# Reshaping a nanobody against an XRE family regulator

The target is an XRE family transcriptional regulator from Lachnospiraceae.

Target sequence: MNNELIAKRLKELRKSFEYTQEFVASYLNIGRQAYSHYETGRNAPTTDTLYKLASLYHIPVNDLLKLLSPHPQETYTTPESNNIASNMLSDFLDYLGNPDNEKKLKMLNRKEKELLFCFEKISTKDQDDILEFIKIKARKK

Starting nanobody, numbered sequentially along its chain: EVQLVESGGGLVQAGESLRLSCAASGSIASAFILGWYRQPPGKQREGVAAILSDGTLLYAESVKGRFAISKANAKNTVYLQMNSLRPEDTAVYYCKVWIDGGSYWGQGTQVTVSS

The predicted pose of the binder on its target:
């Protein structure tokens, strides 16, 4: 079982909130060392633990659950420092923060949210073209 | 309701650095998006950098590699480290936080970069 992706993500989330391992472990009602094993990849968190962590960090639990099944891209997952909406960053943030979008975005990962955001902003004709390109890629073996 | 106060702006020379702070009157630990925006003279307000709920950092292309966003939950403060400043970075800088129940803007801090 490859725990590397989830371990790295949990460490990044904790550090972004400036929480200690002791604090997160206390929230989970476990020992600090038991929590540390989640961040080193020695142990995989249970589904229940991931639901609690998603609540702590205010993210959809699926953002964590998908990391238990490793499907690495060509490179290892890193914090996103590049963005495909760099000339539209304010529109993307407004999209993500809009309560009307909460339900449709709830279980999507960041790449999926970005894809949907961009797709919704282009013309119907361009949407058709993009779908056709995606279908071509989906047939590739 | 959360009140946000930016500080750290000022007049600097091109190539210098500034660090902006955005102090919140309430907890930002539950914020799901933390962002910095800027409004250059005579232009629309534009996004500069953000921290998403999953910890993802986003940057406008014009500032990537020069600016760094961060936060300190214990201090209820969001930061923007601005390095290698250019005259085109001249703007009023605003922070914005999205918290359950609403989003909130700061009042802004002026950054002026002279050539």
């Amino acid at each position: 079982m490859n725990n590397e992706l989830i371990a790295k993500r949990l460490k990044e989330l904790r550090k972004s909130f400036e929480y200690t391992q002791e604090f997160v472990a206390s929230y989970l009602n476990i020992g600090r060392q038991a929590y540390s094993h989640y961040e080193t990849g020695r142990n995989a968190p249970t589904t229940d633990t991931l639901y609690k962590l998603a609540s702590l960090y205010h993210i959809p639990v699926n953002d964590l659950l998908k990391l238990l099944s490793p499907h690495p891209q060509e490179t290892y997952t890193t914090p996103e420092s590049n963005n495909i909406a760099s000339n539209m960053l304010s529109d993307f943030l407004d999209y993500l923060g809009n309560p009307d979008n909460e339900k449709k975005l709830k279980m999507l990962n960041r790449k999926e949210k970005e894809l949907l955001f961009c797709f919704e902003k282009i013309s119907t004709k361009d949407q058709d073209d993009i779908l056709e390109f995606i279908k071509i890629k989906a047939r590739k073996k | 309701e959360v009140q946000l106060v930016e500080s750290g702006g000022g007049l600097v020379q091109a190539g210098e650095s500034l660090r902006l702070s955005c102090a919140a009157s309430g907890s930002i630990a539950s914020a799901f998006i933390l962002g910095w925006y800027r409004q250059p003279p005579g232009k629309q307000r534009e996004g500069v950098a953000a921290i998403l709920s999953d910890g993802t950092l986003l940057y406008a292309e014009s500032v990537k590699g020069r600016f760094a966003i961060s936060k300190a939950n214990a201090k209820n403060t969001v930061y923007l480290q601005m390095n290698s400043l250019r005259p085109e970075d001249t703007a009023v800088y605003y922070c914005k936080v999205w918290i359950d129940g609403g989003s909130y803007w700061g009042q802004g801090t002026q950054v002026t970069v002279s050539s």

All structures and binding effects here are computed, not measured.

## 1. I51V and L58N

Against the target, the nanobody with I51V and L58N is predicted to perform worse than the starting design, which remains the current lead. Both positions lie in CDR2, where I51 makes no lasting contact and L58 rests against target L89 and F92. The variant cannot be placed reliably, but a polar asparagine may suit that oily patch less well in this version of the binder.

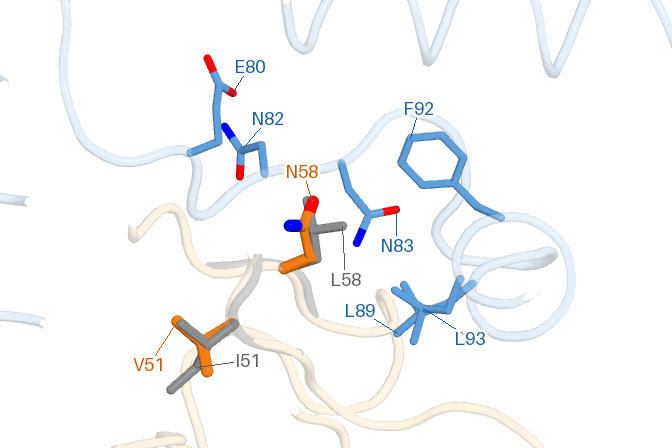
L58N and I51V overlaid on the earlier pose near target L89, F92 and L93, with old side chains gray, new ones orange and target residues blue. Throughout, dashed lines are the polar contacts of just the one model drawn; the description keeps to bonds found in a majority of the models.

## 2. S30D and L52F

For the S30D and L52F variant, predicted binding deteriorates. In the lead, S30 of CDR1 has no stable partner, while L52 of CDR2 meets target L96. Phenylalanine keeps the hydrophobic character but may be too bulky there. Without a dependable pose, the new charge at position 30 cannot be ruled out either.

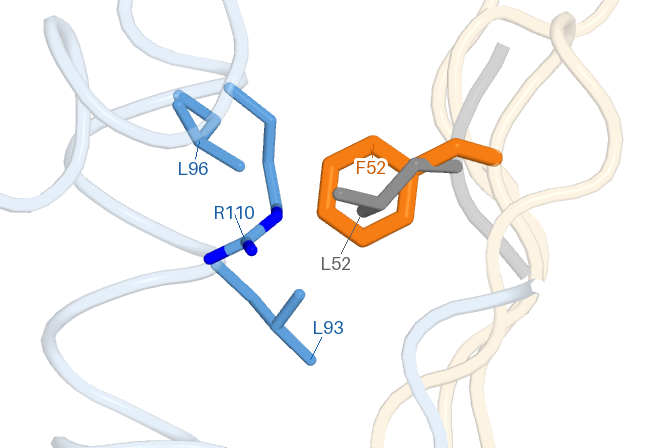
L52F overlaid on the earlier pose, beside target L93, L96 and R110.

## 3. L52W and T56E

Built from the current lead, the L52W and T56E variant is expected to be the weaker binder. Binder T56 lies against target R110, so glutamate could in principle pair with that positive charge, but no trustworthy pose emerges. A second loss with an aromatic ring at position 52 suggests limited room beside target L96.

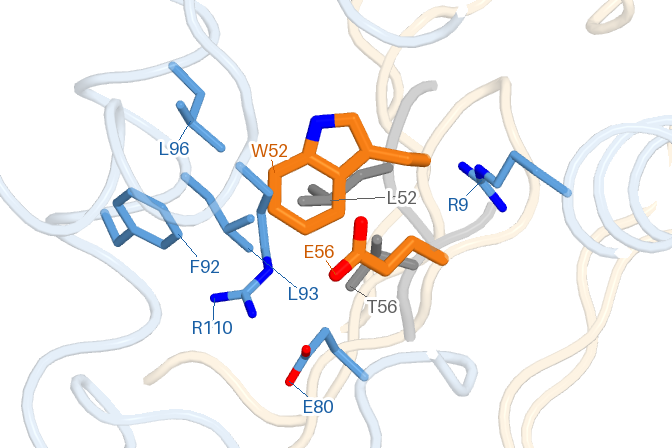
L52W and T56E overlaid on the earlier pose, near target F92, L96 and R110.

## 4. I51V and T56W

Computed against the current lead, I51V with T56W comes out positive for binding, and both replacements are carried forward. Where threonine reached only target R110, the binder's new W56 spans F92, R110 and E114. Its broad ring plausibly suits both an aromatic neighbour and the flat end of an arginine.

The binder also shifts, gaining a backbone hydrogen bond between its D54 and target R110, and a hydrogen bond from its S62 to target S86. Position 51 still has no regular contact, so tryptophan is the likelier contributor, though it is not tested alone.

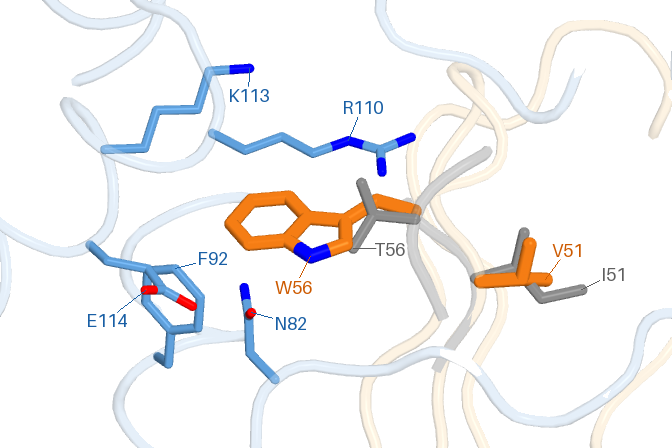
T56W and I51V with the old binder overlaid on the new pose, near target F92, R110, K113 and E114.

## 5. A50S and L58T

What A50S and L58T do, basically, is sharply reduce predicted binding. These CDR2 positions face a hydrophobic stretch of target helix, with A50 against L93 and L58 beside F92. Both replacements bring hydroxyl groups that may be costly to bury, although the variant's placement is too uncertain to confirm this.

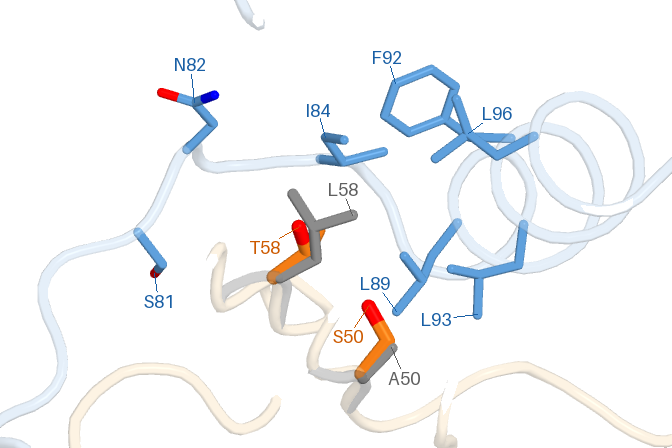
L58T and A50S overlaid on the earlier pose, near target L89, F92 and L93.

## 6. F32H and Y59W

Against the target, the F32H and Y59W form is predicted to perform better, and it becomes the current lead. In CDR2, Y59 only grazed the target, whereas W59 lies against target T78, P79 and N83, with a backbone hydrogen bond to N83. The larger ring seems to give this loop a surface to settle on.

As the pose adjusts, binder V51 meets target Y76 and binder L57 meets Y76 and T78, while the bond to target S86 disappears. In CDR1, H32 gives up phenylalanine's faint contact with target L96 and G97; its share in the gain is unclear.

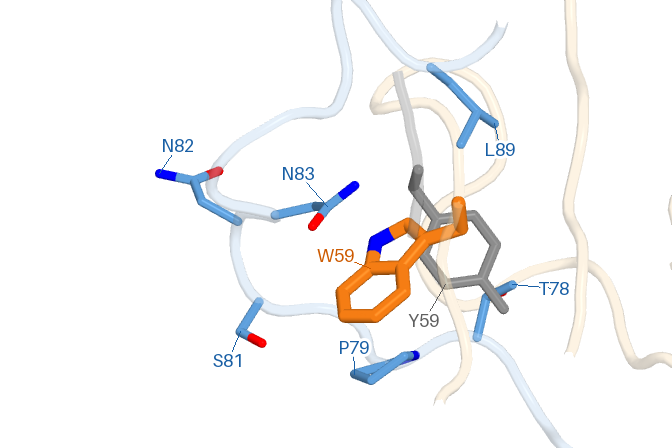
Y59W beside target T78, P79, N82 and N83.

## 7. D54L and L58I

For the D54L and L58I variant, modelled binding deteriorates badly. Binder D54 held target R110 through a salt bridge and a backbone hydrogen bond, and the uncharged leucine keeps neither. Binder I58 touches target L89 as well as F92, but contacts with target N83, S90 and L96 are lost elsewhere. The missing charge pair is a plausible cause, perhaps compounded by isoleucine's different branching.

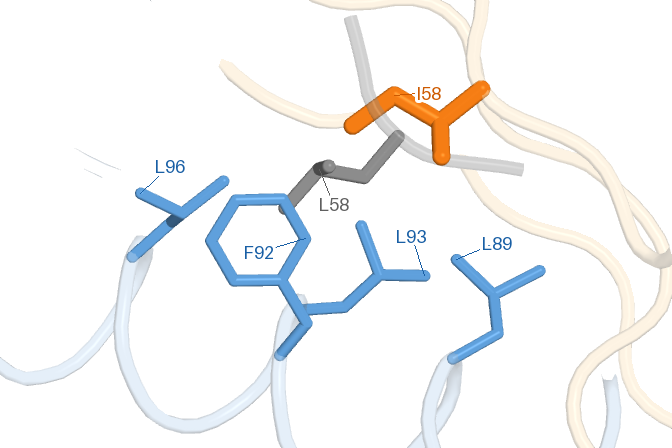
L58I beside target L89, F92, L93 and L96.

## 8. L58A and K96L

The L58A and K96L variant, made from the current lead, is predicted to be much the weaker binder. Alanine shortens the side chain that met target F92, and leucine removes the CDR3 charge that paired with target D94. Either loss could matter, and there is no reliable pose to tell them apart.

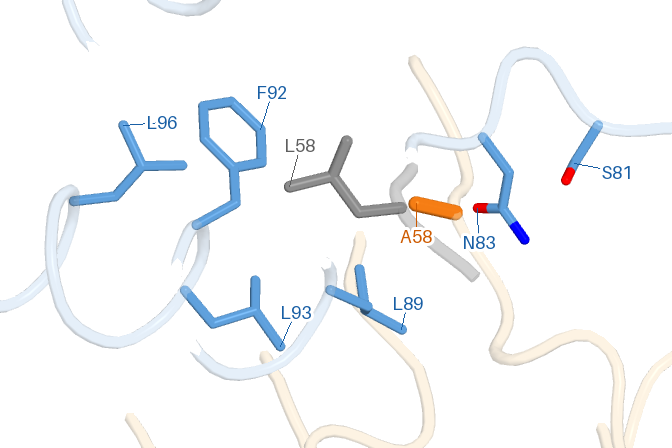
L58A near target L89, F92 and L93.

## 9. V51A and G55D

Compared with the current lead, V51A with G55D computes as negative for binding. The smaller A51 no longer reaches target Y76, and D55 only skims target R110, forming no salt bridge. The binder moves, and its L52, L57 and W59 lose their respective contacts with target L96, Y76 and T78. Valine's extra bulk may help hold CDR2 against the target strand.

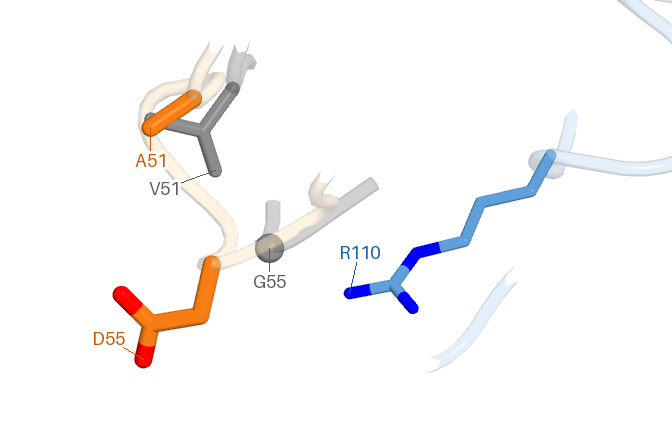
G55D and V51A with the old binder overlaid on the new pose, showing target R110.

## 10. W59Y and W98F

In essence, W59Y and W98F reduce predicted binding. Tyrosine lets go of the target loop and merely brushes target L89. In CDR3, F98 retains the contacts with target L93 and G97 and adds D94. The shifted binder brings its I33 onto target L93 but loses packing through Y37, V51 and L52. The lost grip on the loop looks the likelier problem.

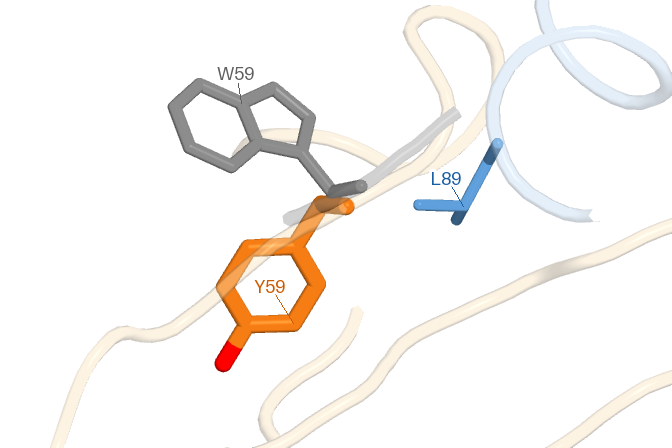
W59Y with the old binder overlaid on the new pose, showing target L89.

## 11. W56E and W59F

Against the target, the W56E and W59F form is expected to perform far worse than the current lead. Binder E56 makes a salt bridge with target R110, but gives up target F92 and K113, while binder D54 loses both its bonds to R110. One charge pair has simply displaced another. F59 also meets the target only lightly, so lost ring surface at both positions may explain the drop.

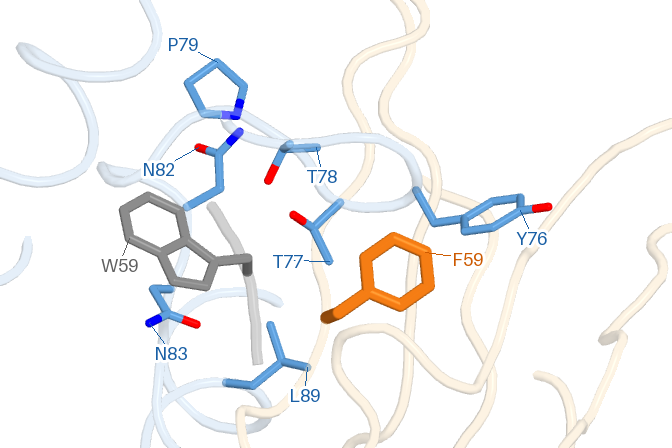
W59F near target T77, T78, P79 and N83.

## 12. W56Y and W59K

With W56Y and W59K, predicted binding deteriorates steeply. Binder Y56 keeps only target R110, suggesting that a smaller ring cannot cover tryptophan's patch. The flexible, charged K59 hardly reaches target N82 and L89. In the altered pose, binder V51 and L57 both come away from target Y76.

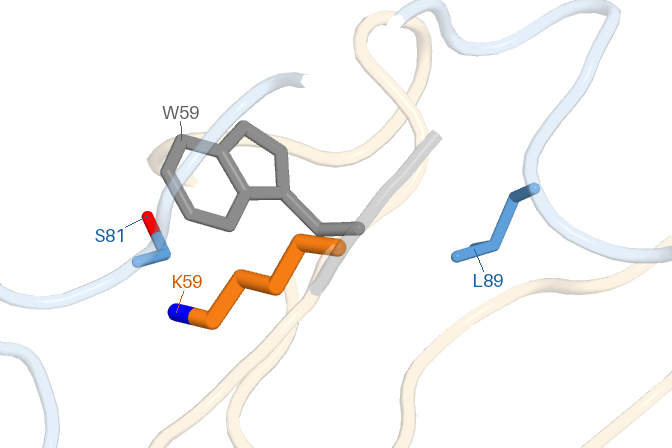
W59K with the old binder overlaid on the new pose, showing target S81 and L89.

## 13. W56T and L58V

Derived from the current lead, the W56T and L58V variant is modelled as a far weaker binder. It removes the ring that covered target F92, R110 and K113, and shortens the neighbour that also met F92. No convincing pose results, but two small, branched side chains would plausibly leave that surface poorly covered.

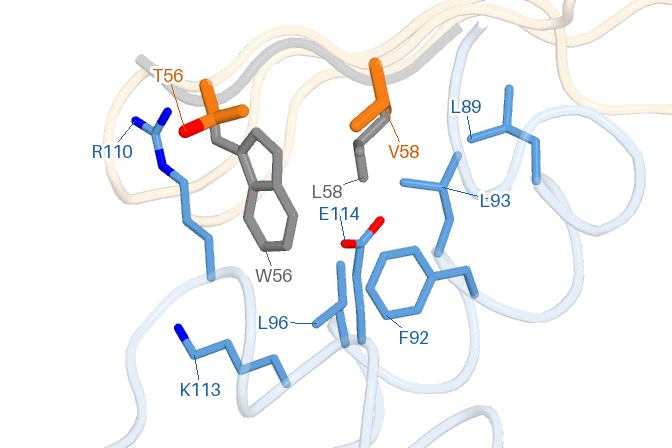
L58V and W56T overlaid on the earlier pose, near target F92, R110 and K113.

## 14. W59Y and W98T

The computed outcome of W59Y with W98T is negative for binding relative to the current lead. Tyrosine again releases the target loop, while the small T98 loses target L93 and scarcely meets G97. The pose changes, costing binder Y37, L52 and W56 some packing. Both tryptophans may help seat the nanobody, but their effects are not separated here.

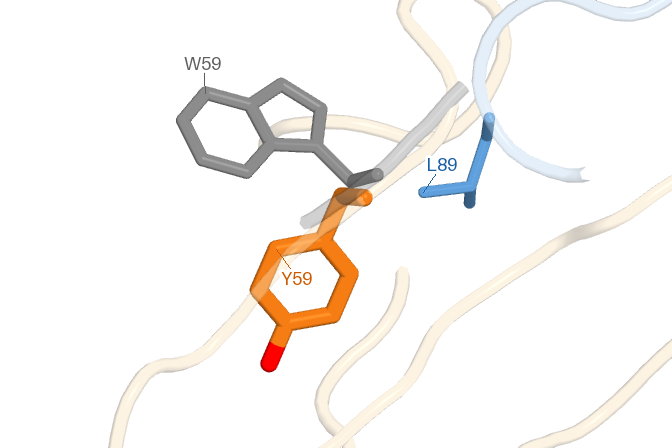
W59Y near target L89, with the old binder overlaid on the new pose.

## 15. L57P and W59Y

What L57P and W59Y do is greatly reduce expected binding. Proline loses leucine's contacts with target Y76 and T78, and tyrosine once more fails to hold the loop. The binder shifts, breaking the backbone hydrogen bond between its V63 and target T78. The fall is larger than in the other W59Y variants, perhaps because proline also constrains the CDR2 backbone.

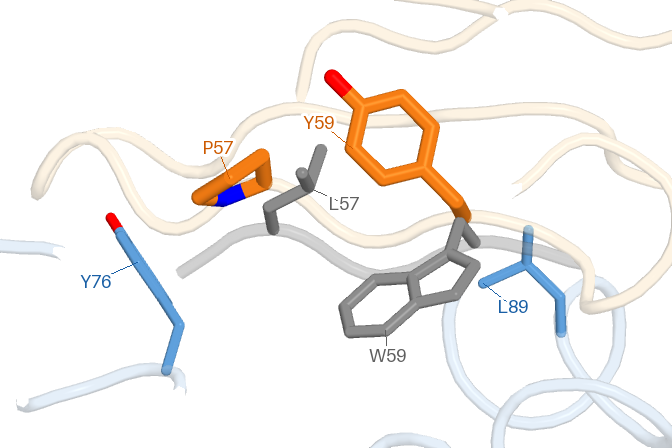
W59Y and L57P with the old binder overlaid on the new pose, showing target Y76 and L89.

## 16. L58G and G101H

Against the target, the L58G and G101H form is predicted to fare far worse than the current lead. In CDR3, H101 gains a hydrogen bond to target E102, but G58 has no side chain to offer target F92. In the shifted pose, binder W56 trades target K113 for L89, and binder D54 and W59 also lose contacts. Glycine may leave a gap and loosen CDR2.

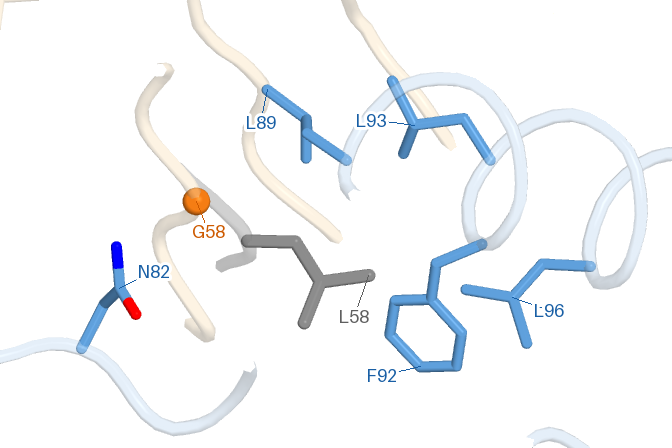
L58G near target N82, L89 and F92.

## 17. L58N and S103A

For the L58N and S103A variant, predicted binding improves, making it the current lead. Asparagine, close to leucine in size and shape, preserves the contact with target F92, and binder W59 gains target N82. Position 103 in CDR3 has no consistent contact before or after, so the contacts explain little of the gain.

L58N was also part of the unfavorable first variant. Its effect may depend on the tryptophans now around it, or the accompanying replacements may account for the difference.

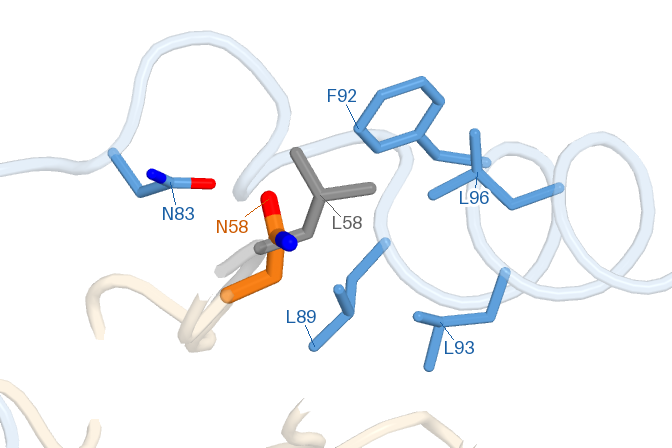
L58N near target N83, L89 and F92.

## 18. A50N and D54N

Built on the current lead, the A50N and D54N variant is predicted to be much the weaker binder. N50 puts a larger, polar group where alanine met target L93, and N54 removes the charge that paired with target R110. The variant cannot be positioned with confidence, but the result agrees with earlier losses involving these positions.

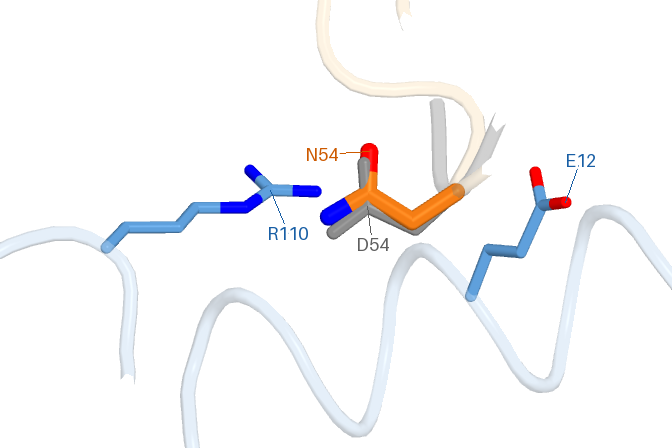
D54N overlaid on the earlier pose, near target E12 and R110.

## What this target wants from a binder

The best design is variant 17, carrying F32H, I51V, T56W, L58N, Y59W and S103A. It is predicted to bind far better than the starting nanobody, with moderate confidence in the modelled interface.

Final sequence: EVQLVESGGGLVQAGESLRLSCAASGSIASAHILGWYRQPPGKQREGVAAVLSDGWLNWAESVKGRFAISKANAKNTVYLQMNSLRPEDTAVYYCKVWIDGGAYWGQGTQVTVSS

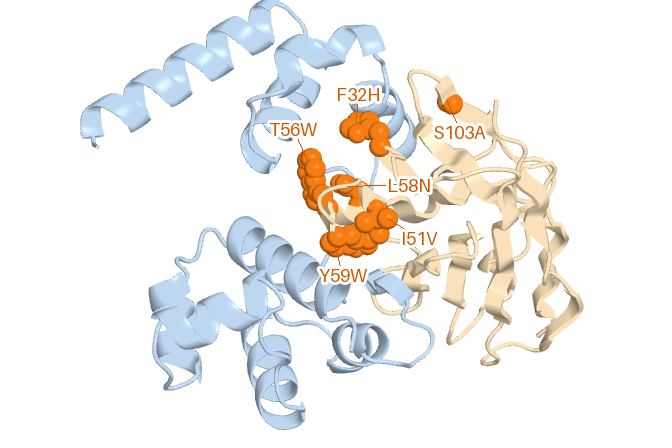
The final complex, with the target pale blue, the binder pale orange and side chains that differ from the start as orange spheres.

The predictions favor an interface centred on CDR2, with tryptophan at both 56 and 59. W56 covers target F92, L96, R110 and K113, while W59 lies along the target loop from T78 to N83. They also favor keeping a negative charge at binder 54 for target R110, and a positive one at binder 96 for target D94.

Hydrophobic side chains support these anchors. Binder A50 and L52 meet target L93 and L96, joined on that helix by I33, Y37 and W98, while binder V51 and L57 meet target Y76. The framework contributes too, with G65, F67, I69 and K71 forming backbone hydrogen bonds along target E74 to P79.

At binder position 58, the favored designs have leucine or, with both CDR2 tryptophans present, asparagine. Variants with smaller residues there, or ones that branch next to the backbone, do much worse. The predictions also argue against polar groups at 50, aromatic rings at 52, an uncharged 54, proline at 57 and smaller substitutes for the interface tryptophans. Because replacements always come in pairs, each of these preferences remains an inference.